User: The target is a filamentous hemagglutinin N-terminal domain-containing protein from Pseudomonadota: INQHTDKLITNWQDFSVAGGERVSFKQPDVKSVALNRVIGTNGSQIHGQIDANGKVFVVNPNGVVFGAGAQVNVGGLVASTKDISDKDFLAGTYRFSGTSGHSVENAGTITAAEGGSVALLG

The starting design is a 69-residue minibinder: MTLLIQAKSADDGIAMLRMMLPSLPGDSNVLVVIPEDKRPDFRRRAERVLREAGGDYRLRFVPDIYIRV

Folding the sequences together gives this model.
Amino acid sequence: INQHTDKLITNWQDFSVAGGERVSFKQPDVKSVALNRVIGTNGSQIHGQIDANGKVFVVNPNGVVFGAGAQVNVGGLVASTKDISDKDFLAGTYRFSGTSGHSVENAGTITAAEGGSVALLG
Amino acid sequence: MTLLIQAKSADDGIAMLRMMLPSLPGDSNVLVVIPEDKRPDFRRRAERVLREAGGDYRLRFVPDIYIRV
């Protein structure tokens, strides 16, 4: 994924990474933010690799699972079953809400670069 | 609602806490994965932030193992 702006919103029908697959976010700088919102009905299953030089949000009301083989190396991560509006995201007001009963699970390895962090919201 | 924060430093962890706090109902749980030598500083600063927010938040430190929120 090549991001050319400081903020990107992508609405996916499905967002999953199979074992052996690698998804790389090439972003303009370390402060860039990519929102990956899932609008379909399946939870996100992350069993492969995600790399990013900036910040990545994964929002899926149907759940997010980082499996035991998952390798996530990013500038920062937010994974959430609660949603955020486009307006709030673009304004930098990260106000998540919703009533999902699904969970965010991590059995893998998630590493954020220095100056960033990881948030799992469920 | 439960928020898990994983950070390498107290500064980075507090920044994430402040960013996410508007999303947390006042009875939410906050779980923290942070190097053990950073826990005292993080706890002091996080308790102040959460108290100022006025809710009844619970703050816990957890190891970096399987997590479900």
């Amino acid at each position: 994924i090549n991001q050319h702006t400081d903020k990107l919103i992508t609405n996916w029908q499905d967002f999953s990474v199979a074992g052996g697959e690698r998804v790389s976010f090439k972003q303009p700088d370390v402060k860039s933010v990519a929102l990956n919102r899932v609008i379909g009905t399946n939870g996100s299953q992350i069993h492969g690799q995600i790399d990013a030089n900036g910040k990545v949000f994964v929002v899926n009301p149907n759940g997010v699972v980082f499996g035991a083989g998952a390798q996530v190396n990013v500038g920062g991560l937010v994974a959430s079953t609660k949603d955020i509006s486009d307006k709030d995201f673009l304004a930098g007001t990260y106000r998540f809400s919703g009533t999902s009963g699904h969970s965010v699970e991590n059995a893998g390895t998630i590493t954020a670069a220095e100056g960033g962090s990881v948030a799992l919201l469920g | 609602m439960t928020l898990l924060i994983q950070a390498k430093s107290a500064d980075d962890g507090i920044a994430m806490l402040r960013m996410m706090l508007p999303s947390l109902p006042g009875d939410s749980n906050v779980l923290v994965v942070i190097p053990e030598d950073k826990r005292p500083d993080f706890r002091r600063r996080a308790e102040r932030v959460l108290r100022e927010a006025g809710g009844d938040y619970r703050l816990r430190f957890v190891p970096d193992i399987y997590i479900r929120v």

How does it sit?

Expert: The binder's first strand pairs with the target's backbone at Val118, Leu120 and Gly122, and its last strand pairs with Val104 and Asn106. Its first helix lays Met16, Met19 and Met20 against a largely hydrophobic target surface that includes Val78, Tyr94, Phe96 and Leu121. Every structure and outcome here is computed, not measured. Mutated positions are the binder's, the partners they touch are the target's, and each mutant is built on and compared with the best design so far.

User: Binder Gln6 pairs with and packs against target Val118, and hydrogen-bonds to Ile110's backbone. Would p.Gln6Asp lose grip?

Expert: Yes, its predicted grip loosens. Asp6 keeps the Val118 contacts but loses the Ile110 bond, probably because it is short and cannot donate to a backbone carbonyl.

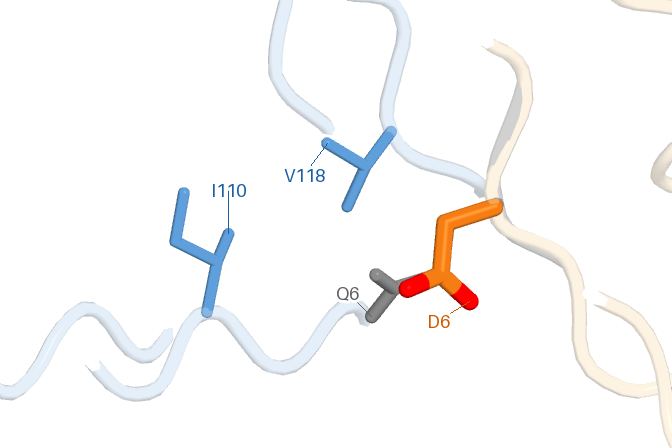
p.Gln6Asp near Ile110 and Val118, with the old side chain gray, the new one orange and target residues blue. In every panel, a dashed line is a polar contact in that particular model; some don't hold up in repeat predictions, and the text doesn't count them.

User: Ile67, in the last strand, makes a backbone bond with Asn106. Does p.Ile67Ala hurt or help binding?

Expert: Neither, in the prediction. The backbone bond survives, suggesting it needs no particular side chain. Nearby, binder Ile65 gains contacts with Asn106, Val118 and Leu120, while Tyr66 loses Glu105 and Gln6 stops packing on Val118.

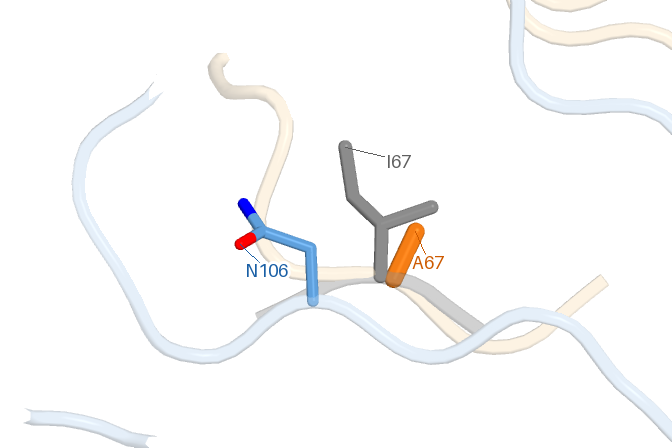
p.Ile67Ala beside target Asn106.

User: Helix residue Ser23 hydrogen-bonds to the backbones of Tyr94 and Phe96, and loop residue Ile65 grazes Asn106. What do p.Ser23Ala and p.Ile65Thr together do to affinity?

Expert: They lower predicted affinity. Ala23 rests against Phe96 without the hydrogen bonds, and Thr65 still only grazes Asn106. The missing serine hydroxyl is the likelier cause, though it is not isolated.

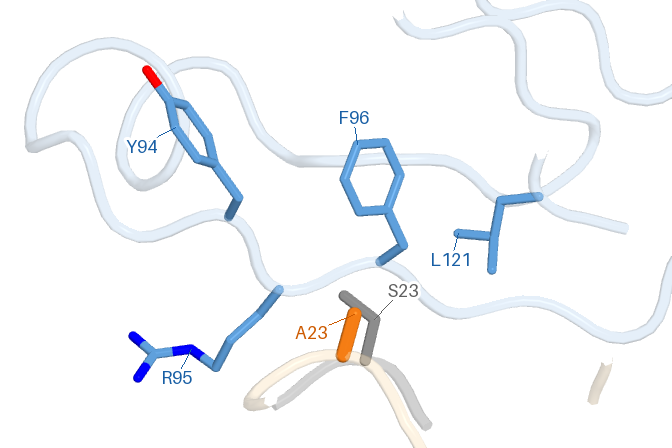
p.Ser23Ala with target Tyr94, Arg95, Phe96 and Leu121.

User: Leu4 pairs with and packs on Leu120, Asp12 bonds to Gly115's backbone, and Val69 pairs with Val104 and touches Leu120 and Leu121. Would p.Leu4Lys, p.Asp12Ser and p.Val69Ile loosen the grip?

Expert: Yes, the modelled grip loosens. Lys4 keeps its contacts, but Ser12 loses the Gly115 bond and Ile69 loses Leu121. Binder Arg68's salt bridge to Glu105 and Gln6's packing on Val118 also go. Several losses may share the blame.

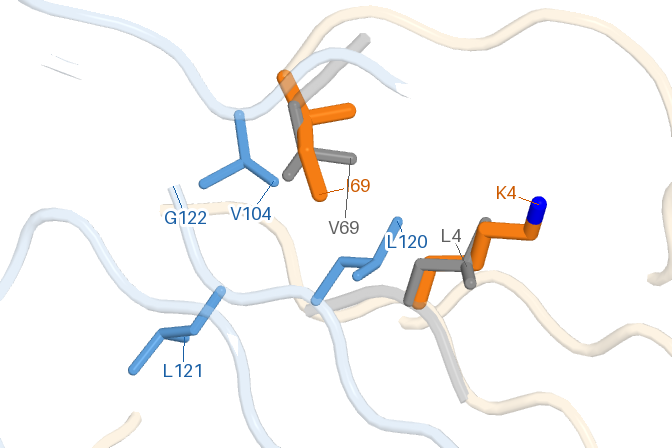
p.Val69Ile and p.Leu4Lys with target Val104, Leu120, Leu121 and Gly122.

User: Met1 lies against Lys82 and Leu121. Say whether p.Met1Ser hurts or helps.

Expert: It is predicted to help, making this the best design so far. Ser1 trades that packing for a hydrogen bond to Lys82. A small polar residue plausibly suits a chain end beside a charged group.

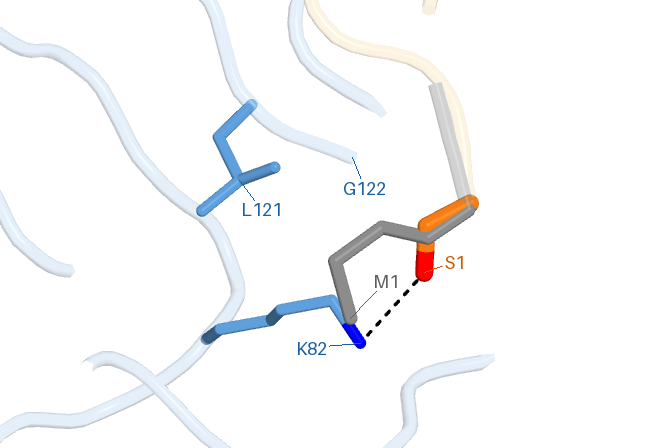
p.Met1Ser with target Lys82, Leu121 and Gly122.

User: Gln6 still touches Ile110 and Val118, and Ile67 pairs with Asn106. What do p.Gln6Lys and p.Ile67His do to affinity?

Expert: They raise computed affinity, and both carry forward. Lys6, a long hydrogen-bond donor like glutamine, keeps the Ile110 bond, and His67 keeps the pairing. Binder Asp12 now also touches Gly116, and Tyr66 touches Asn106. Neither mutation can be credited alone.

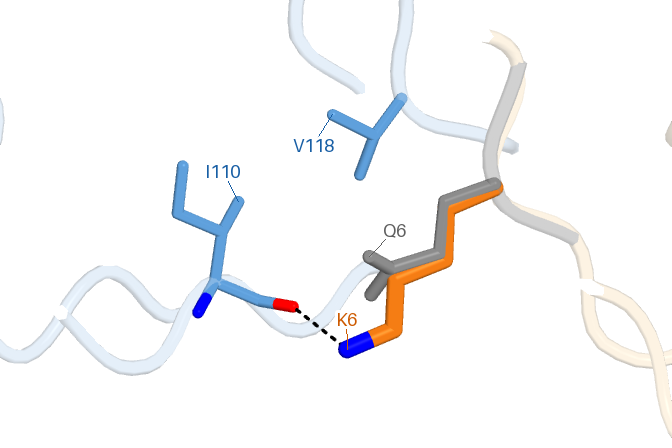
p.Gln6Lys with target Ile110 and Val118.

User: Pro40, in the second helix, has no lasting target contact. Would p.Pro40Ala lose grip?

Expert: No, the predicted grip stays about the same, and proline remains. Ala40 makes no lasting contact either, which probably explains the indifference.

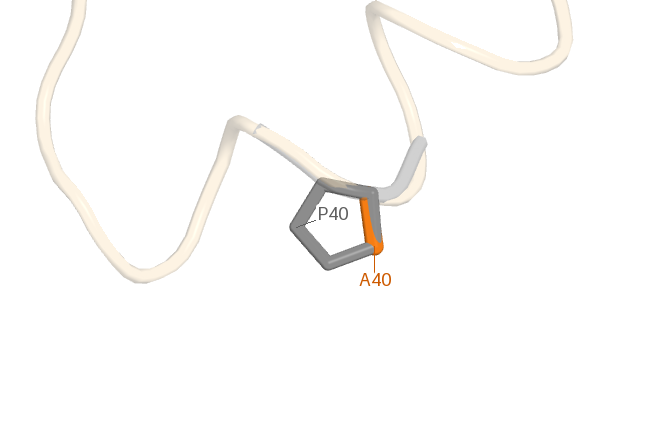
p.Pro40Ala, with no target residue near enough to show.

User: Asp37 has no steady partner, Ile65 grazes Asn106, and Tyr66 bonds to Glu105 while packing on it, Asn106 and Ala107. Do p.Asp37Ser, p.Ile65Ser and p.Tyr66His hurt or help?

Expert: Together they help predicted binding, giving the best design so far. His66 keeps the Glu105 and Ala107 contacts but drops Asn106, and the serines add none. Histidine can suit an acidic neighbour, but the contacts do not explain the gain.

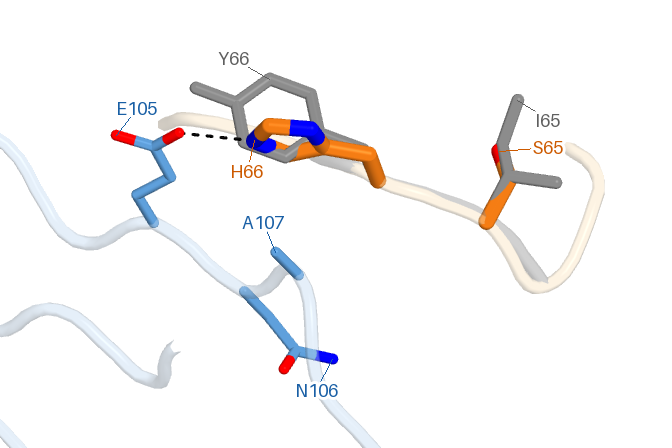
p.Tyr66His and p.Ile65Ser with target Glu105, Asn106 and Ala107.

User: Loop residue Lys8 hydrogen-bonds to Ala112's backbone. What does p.Lys8Asn do to affinity?

Expert: Nothing meaningful; predicted affinity holds steady, and lysine stays. Asn8 makes the same bond, suggesting that hydrogen bonding matters more here than charge.

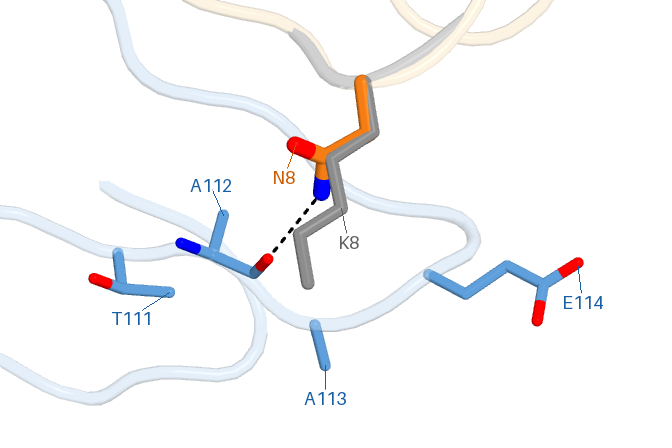
p.Lys8Asn beside target Thr111 through Glu114.

User: Leu3 packs on Leu121, Met19 packs on Tyr94, and Ser23 bonds to Tyr94 and Phe96. Would p.Leu3Glu, p.Met19Ala and p.Ser23Ala cost grip?

Expert: Yes, the predicted grip loosens sharply. No reliable bound arrangement emerges, so new contacts cannot be read. Putting a charge beside a leucine, trimming hydrophobic packing and removing a hydroxyl could each contribute.

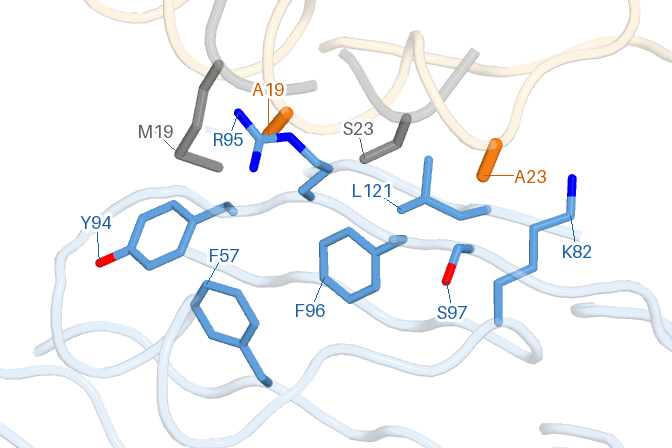
p.Ser23Ala and p.Met19Ala with target residues including Tyr94, Phe96 and Leu121.

User: Lys6 bonds to Ile110, Lys8 to Ala112, and His67 pairs with Asn106. Do p.Lys6Leu, p.Lys8Val and p.His67Asn hurt or help?

Expert: They hurt modelled binding. Leu6 keeps Val118 but loses Ile110, and Val8 has no lasting contact. Asn67 still pairs, and binder Leu3 gains Ala119. The likely cost is that hydrocarbon side chains cannot hydrogen-bond to the target's backbone.

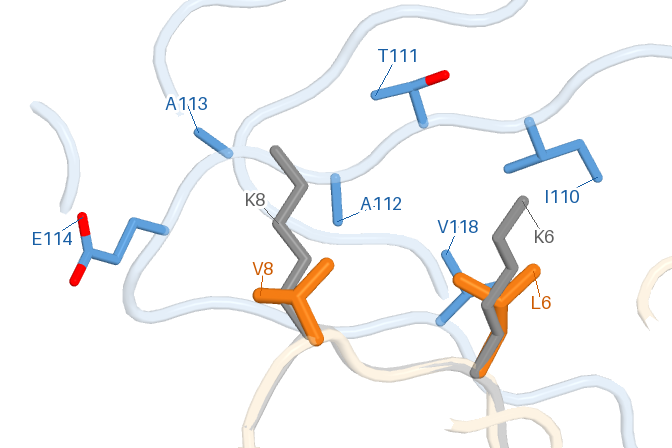
p.Lys6Leu and p.Lys8Val with target Ile110 through Glu114 and Val118.

User: Pro22, in the first helix, only brushes Arg95. What does p.Pro22Leu do to affinity?

Expert: Computed affinity is about unchanged, so proline stays. Leu22 packs against Arg95, while binder Met16 loses a contact it has acquired with Val118. The two effects may cancel.

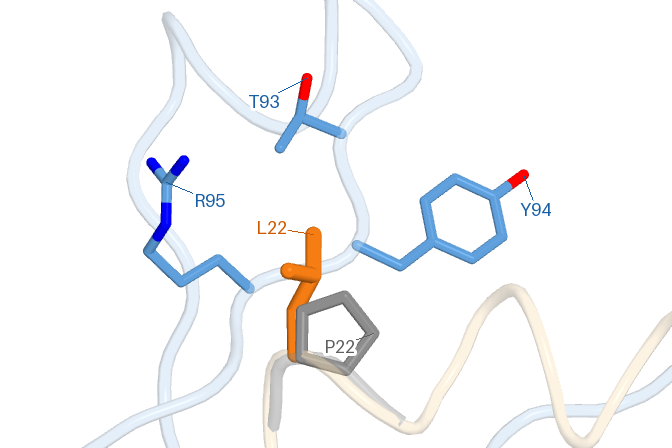
p.Pro22Leu with target Thr93, Tyr94 and Arg95.

User: Arg68 packs on Ser103 and Glu105 and forms a salt bridge with the latter. Would p.Arg68Gln lose grip?

Expert: No, the expected grip is much the same, and arginine stays. Gln68 keeps the packing and hydrogen-bonds to Ser103, which may make up for the lost salt bridge.

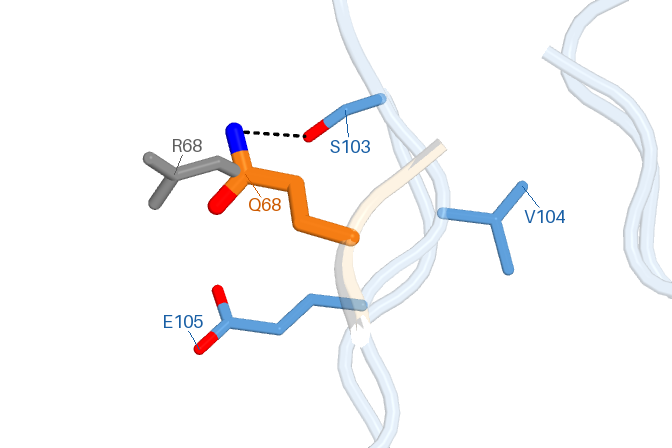
p.Arg68Gln with target Ser103, Val104 and Glu105.

User: Met20 now packs on Val78, Phe96 and Leu121, and Val69 on Val104, Leu120 and Leu121. Do p.Met20Leu and p.Val69Tyr hurt or help?

Expert: They hurt predicted binding badly. Leu20 touches only Phe96, Tyr69 loses Leu121, and binder Met16 loses Val118. Branched leucine may lack methionine's reach, and tyrosine may be too bulky, but their effects are not separated.

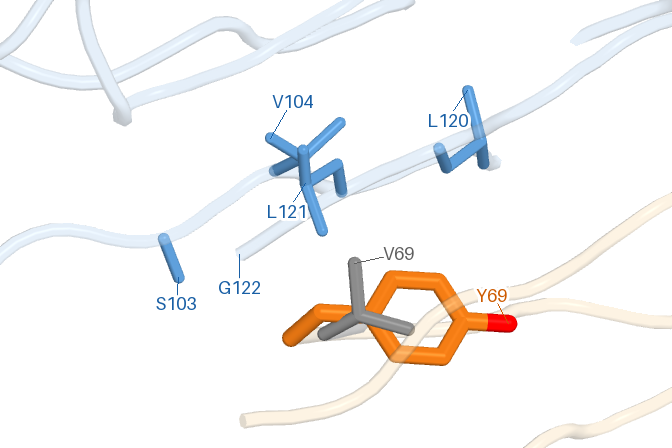
p.Val69Tyr with target Ser103, Val104 and Leu120 through Gly122.

User: Leu3 packs on Leu121, Leu4 on Leu120, and Asp12 bonds to Gly115. What do p.Leu3Met, p.Leu4Val and p.Asp12Pro do to affinity?

Expert: They lower modelled affinity. Met3 only skims the target, Val4 keeps its contacts, and Pro12 swaps the Gly115 bond for a backbone bond to Ser117. Binder Val69 gains Gly122, but Ser1 and Thr2 lose their bonds to Lys82 and Gly122, suggesting the first strand's tip comes loose.

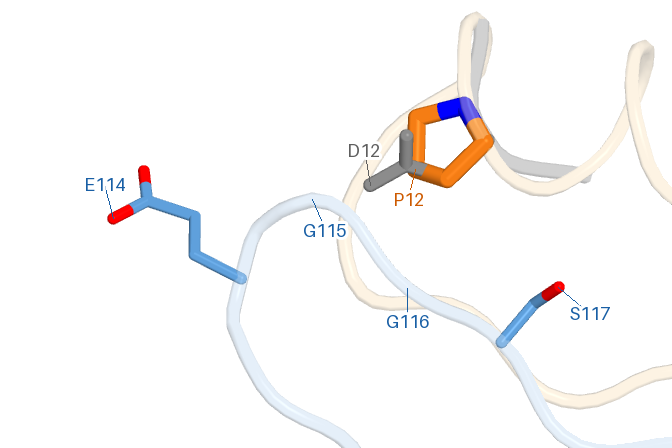
p.Asp12Pro beside target Glu114 through Ser117.

User: Leu4 pairs with and packs on Leu120, Ala7 grazes Ser117, and loop residue Leu24 grazes Leu121. Would p.Leu4Val, p.Ala7Ser and p.Leu24Ser weaken the grip?

Expert: Yes, the computed grip becomes far weaker. Val4 and Ser24 keep similar contacts, and Ser7 bonds to Ser117. Other new contacts appear, but the bonds from binder Ser1, Thr2 and Lys8 to Lys82, Gly122 and Ala112 vanish. Smaller side chains may support the first strand less well.

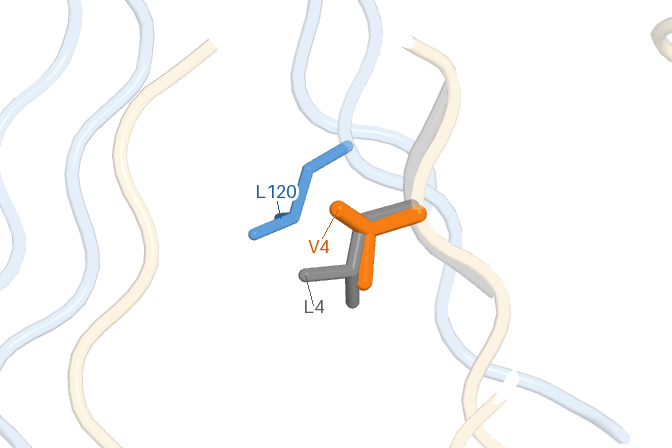
p.Leu4Val beside target Leu120.

User: Leu3 rests on Leu121, which Leu24 just brushes. Do p.Leu3Ala and p.Leu24Val hurt or help?

Expert: They are predicted to hurt. Both new residues only skim the target. Binder Met20 gains Ala119 and Ser23 bonds to Lys82, but Ser1 and Thr2 again lose their bonds. Leucine's bulk at position 3 may help seat the strand.

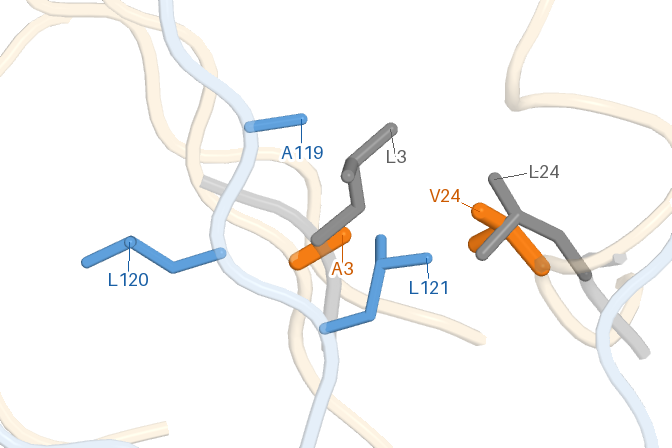
p.Leu3Ala and p.Leu24Val with target Ala119, Leu120 and Leu121.

User: Thr2 pairs with Gly122, Lys6 bonds to Ile110, and Met16 packs on Val78 and Ser117 through Ala119. What do p.Thr2His, p.Lys6Leu and p.Met16Trp do to affinity?

Expert: They greatly lower predicted affinity. His2 still pairs, but Leu6 loses Ile110. Trp16 leaves Val118 and reaches target Lys55, Gly76 and Leu77. Binder Met20 gains Ala119, while Leu3 and Val69 both lose Leu121. The large ring may wedge the surfaces apart, though the lost hydrogen bond could also matter.

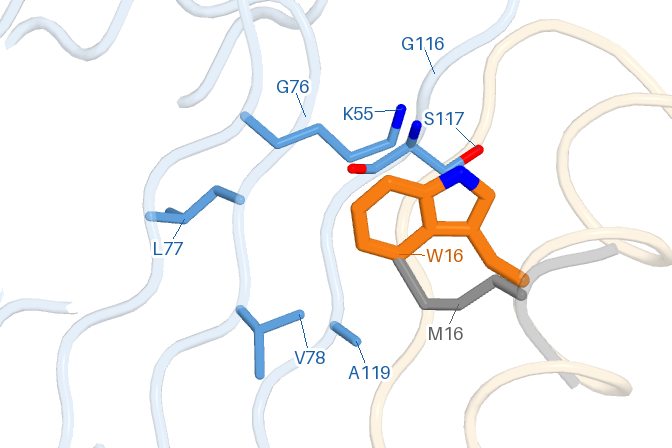
p.Met16Trp with target residues including Lys55, Leu77, Val78 and Ala119.

User: Which design is best overall?

Expert: The one carrying p.Met1Ser, p.Gln6Lys, p.Asp37Ser, p.Ile65Ser, p.Tyr66His and p.Ile67His. It is predicted to bind far better than the start, with a confidently modelled interface.

Its sequence is: STLLIKAKSADDGIAMLRMMLPSLPGDSNVLVVIPESKRPDFRRRAERVLREAGGDYRLRFVPDSHHRV

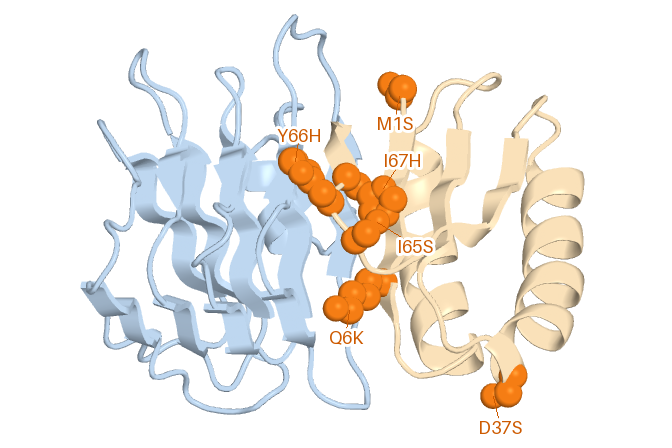
The final complex, with the target pale blue, the binder pale orange and side chains that differ from the start as orange spheres.

User: What does this target want from a binder?

Expert: The predictions favor backbone pairing on both sides: binder positions 2, 4 and 6 with target Gly122, Leu120 and Val118, and positions 67 and 69 with Asn106 and Val104. They favor medium-sized hydrophobic side chains at binder Leu3, Leu4, Met16, Met19, Met20 and Val69, covering the target around Val78, Tyr94, Phe96, Leu120 and Leu121.

Around that core, they favor hydrogen bonds: binder Ser1 to target Lys82, a long donor at 6 to Ile110, lysine or asparagine at 8 to Ala112, Asp12 to Gly115, Ser23 to Tyr94 and Phe96, and His66 to Glu105. Binder positions 22, 40, 67 and 68 appear more tolerant.

They disfavor aspartate at binder position 6. With less certainty, because these mutations come in groups, they also disfavor nonpolar residues at 6, 8 and 23, large aromatics at 16 and 69, and shrinking or charging the leucines that line the first strand.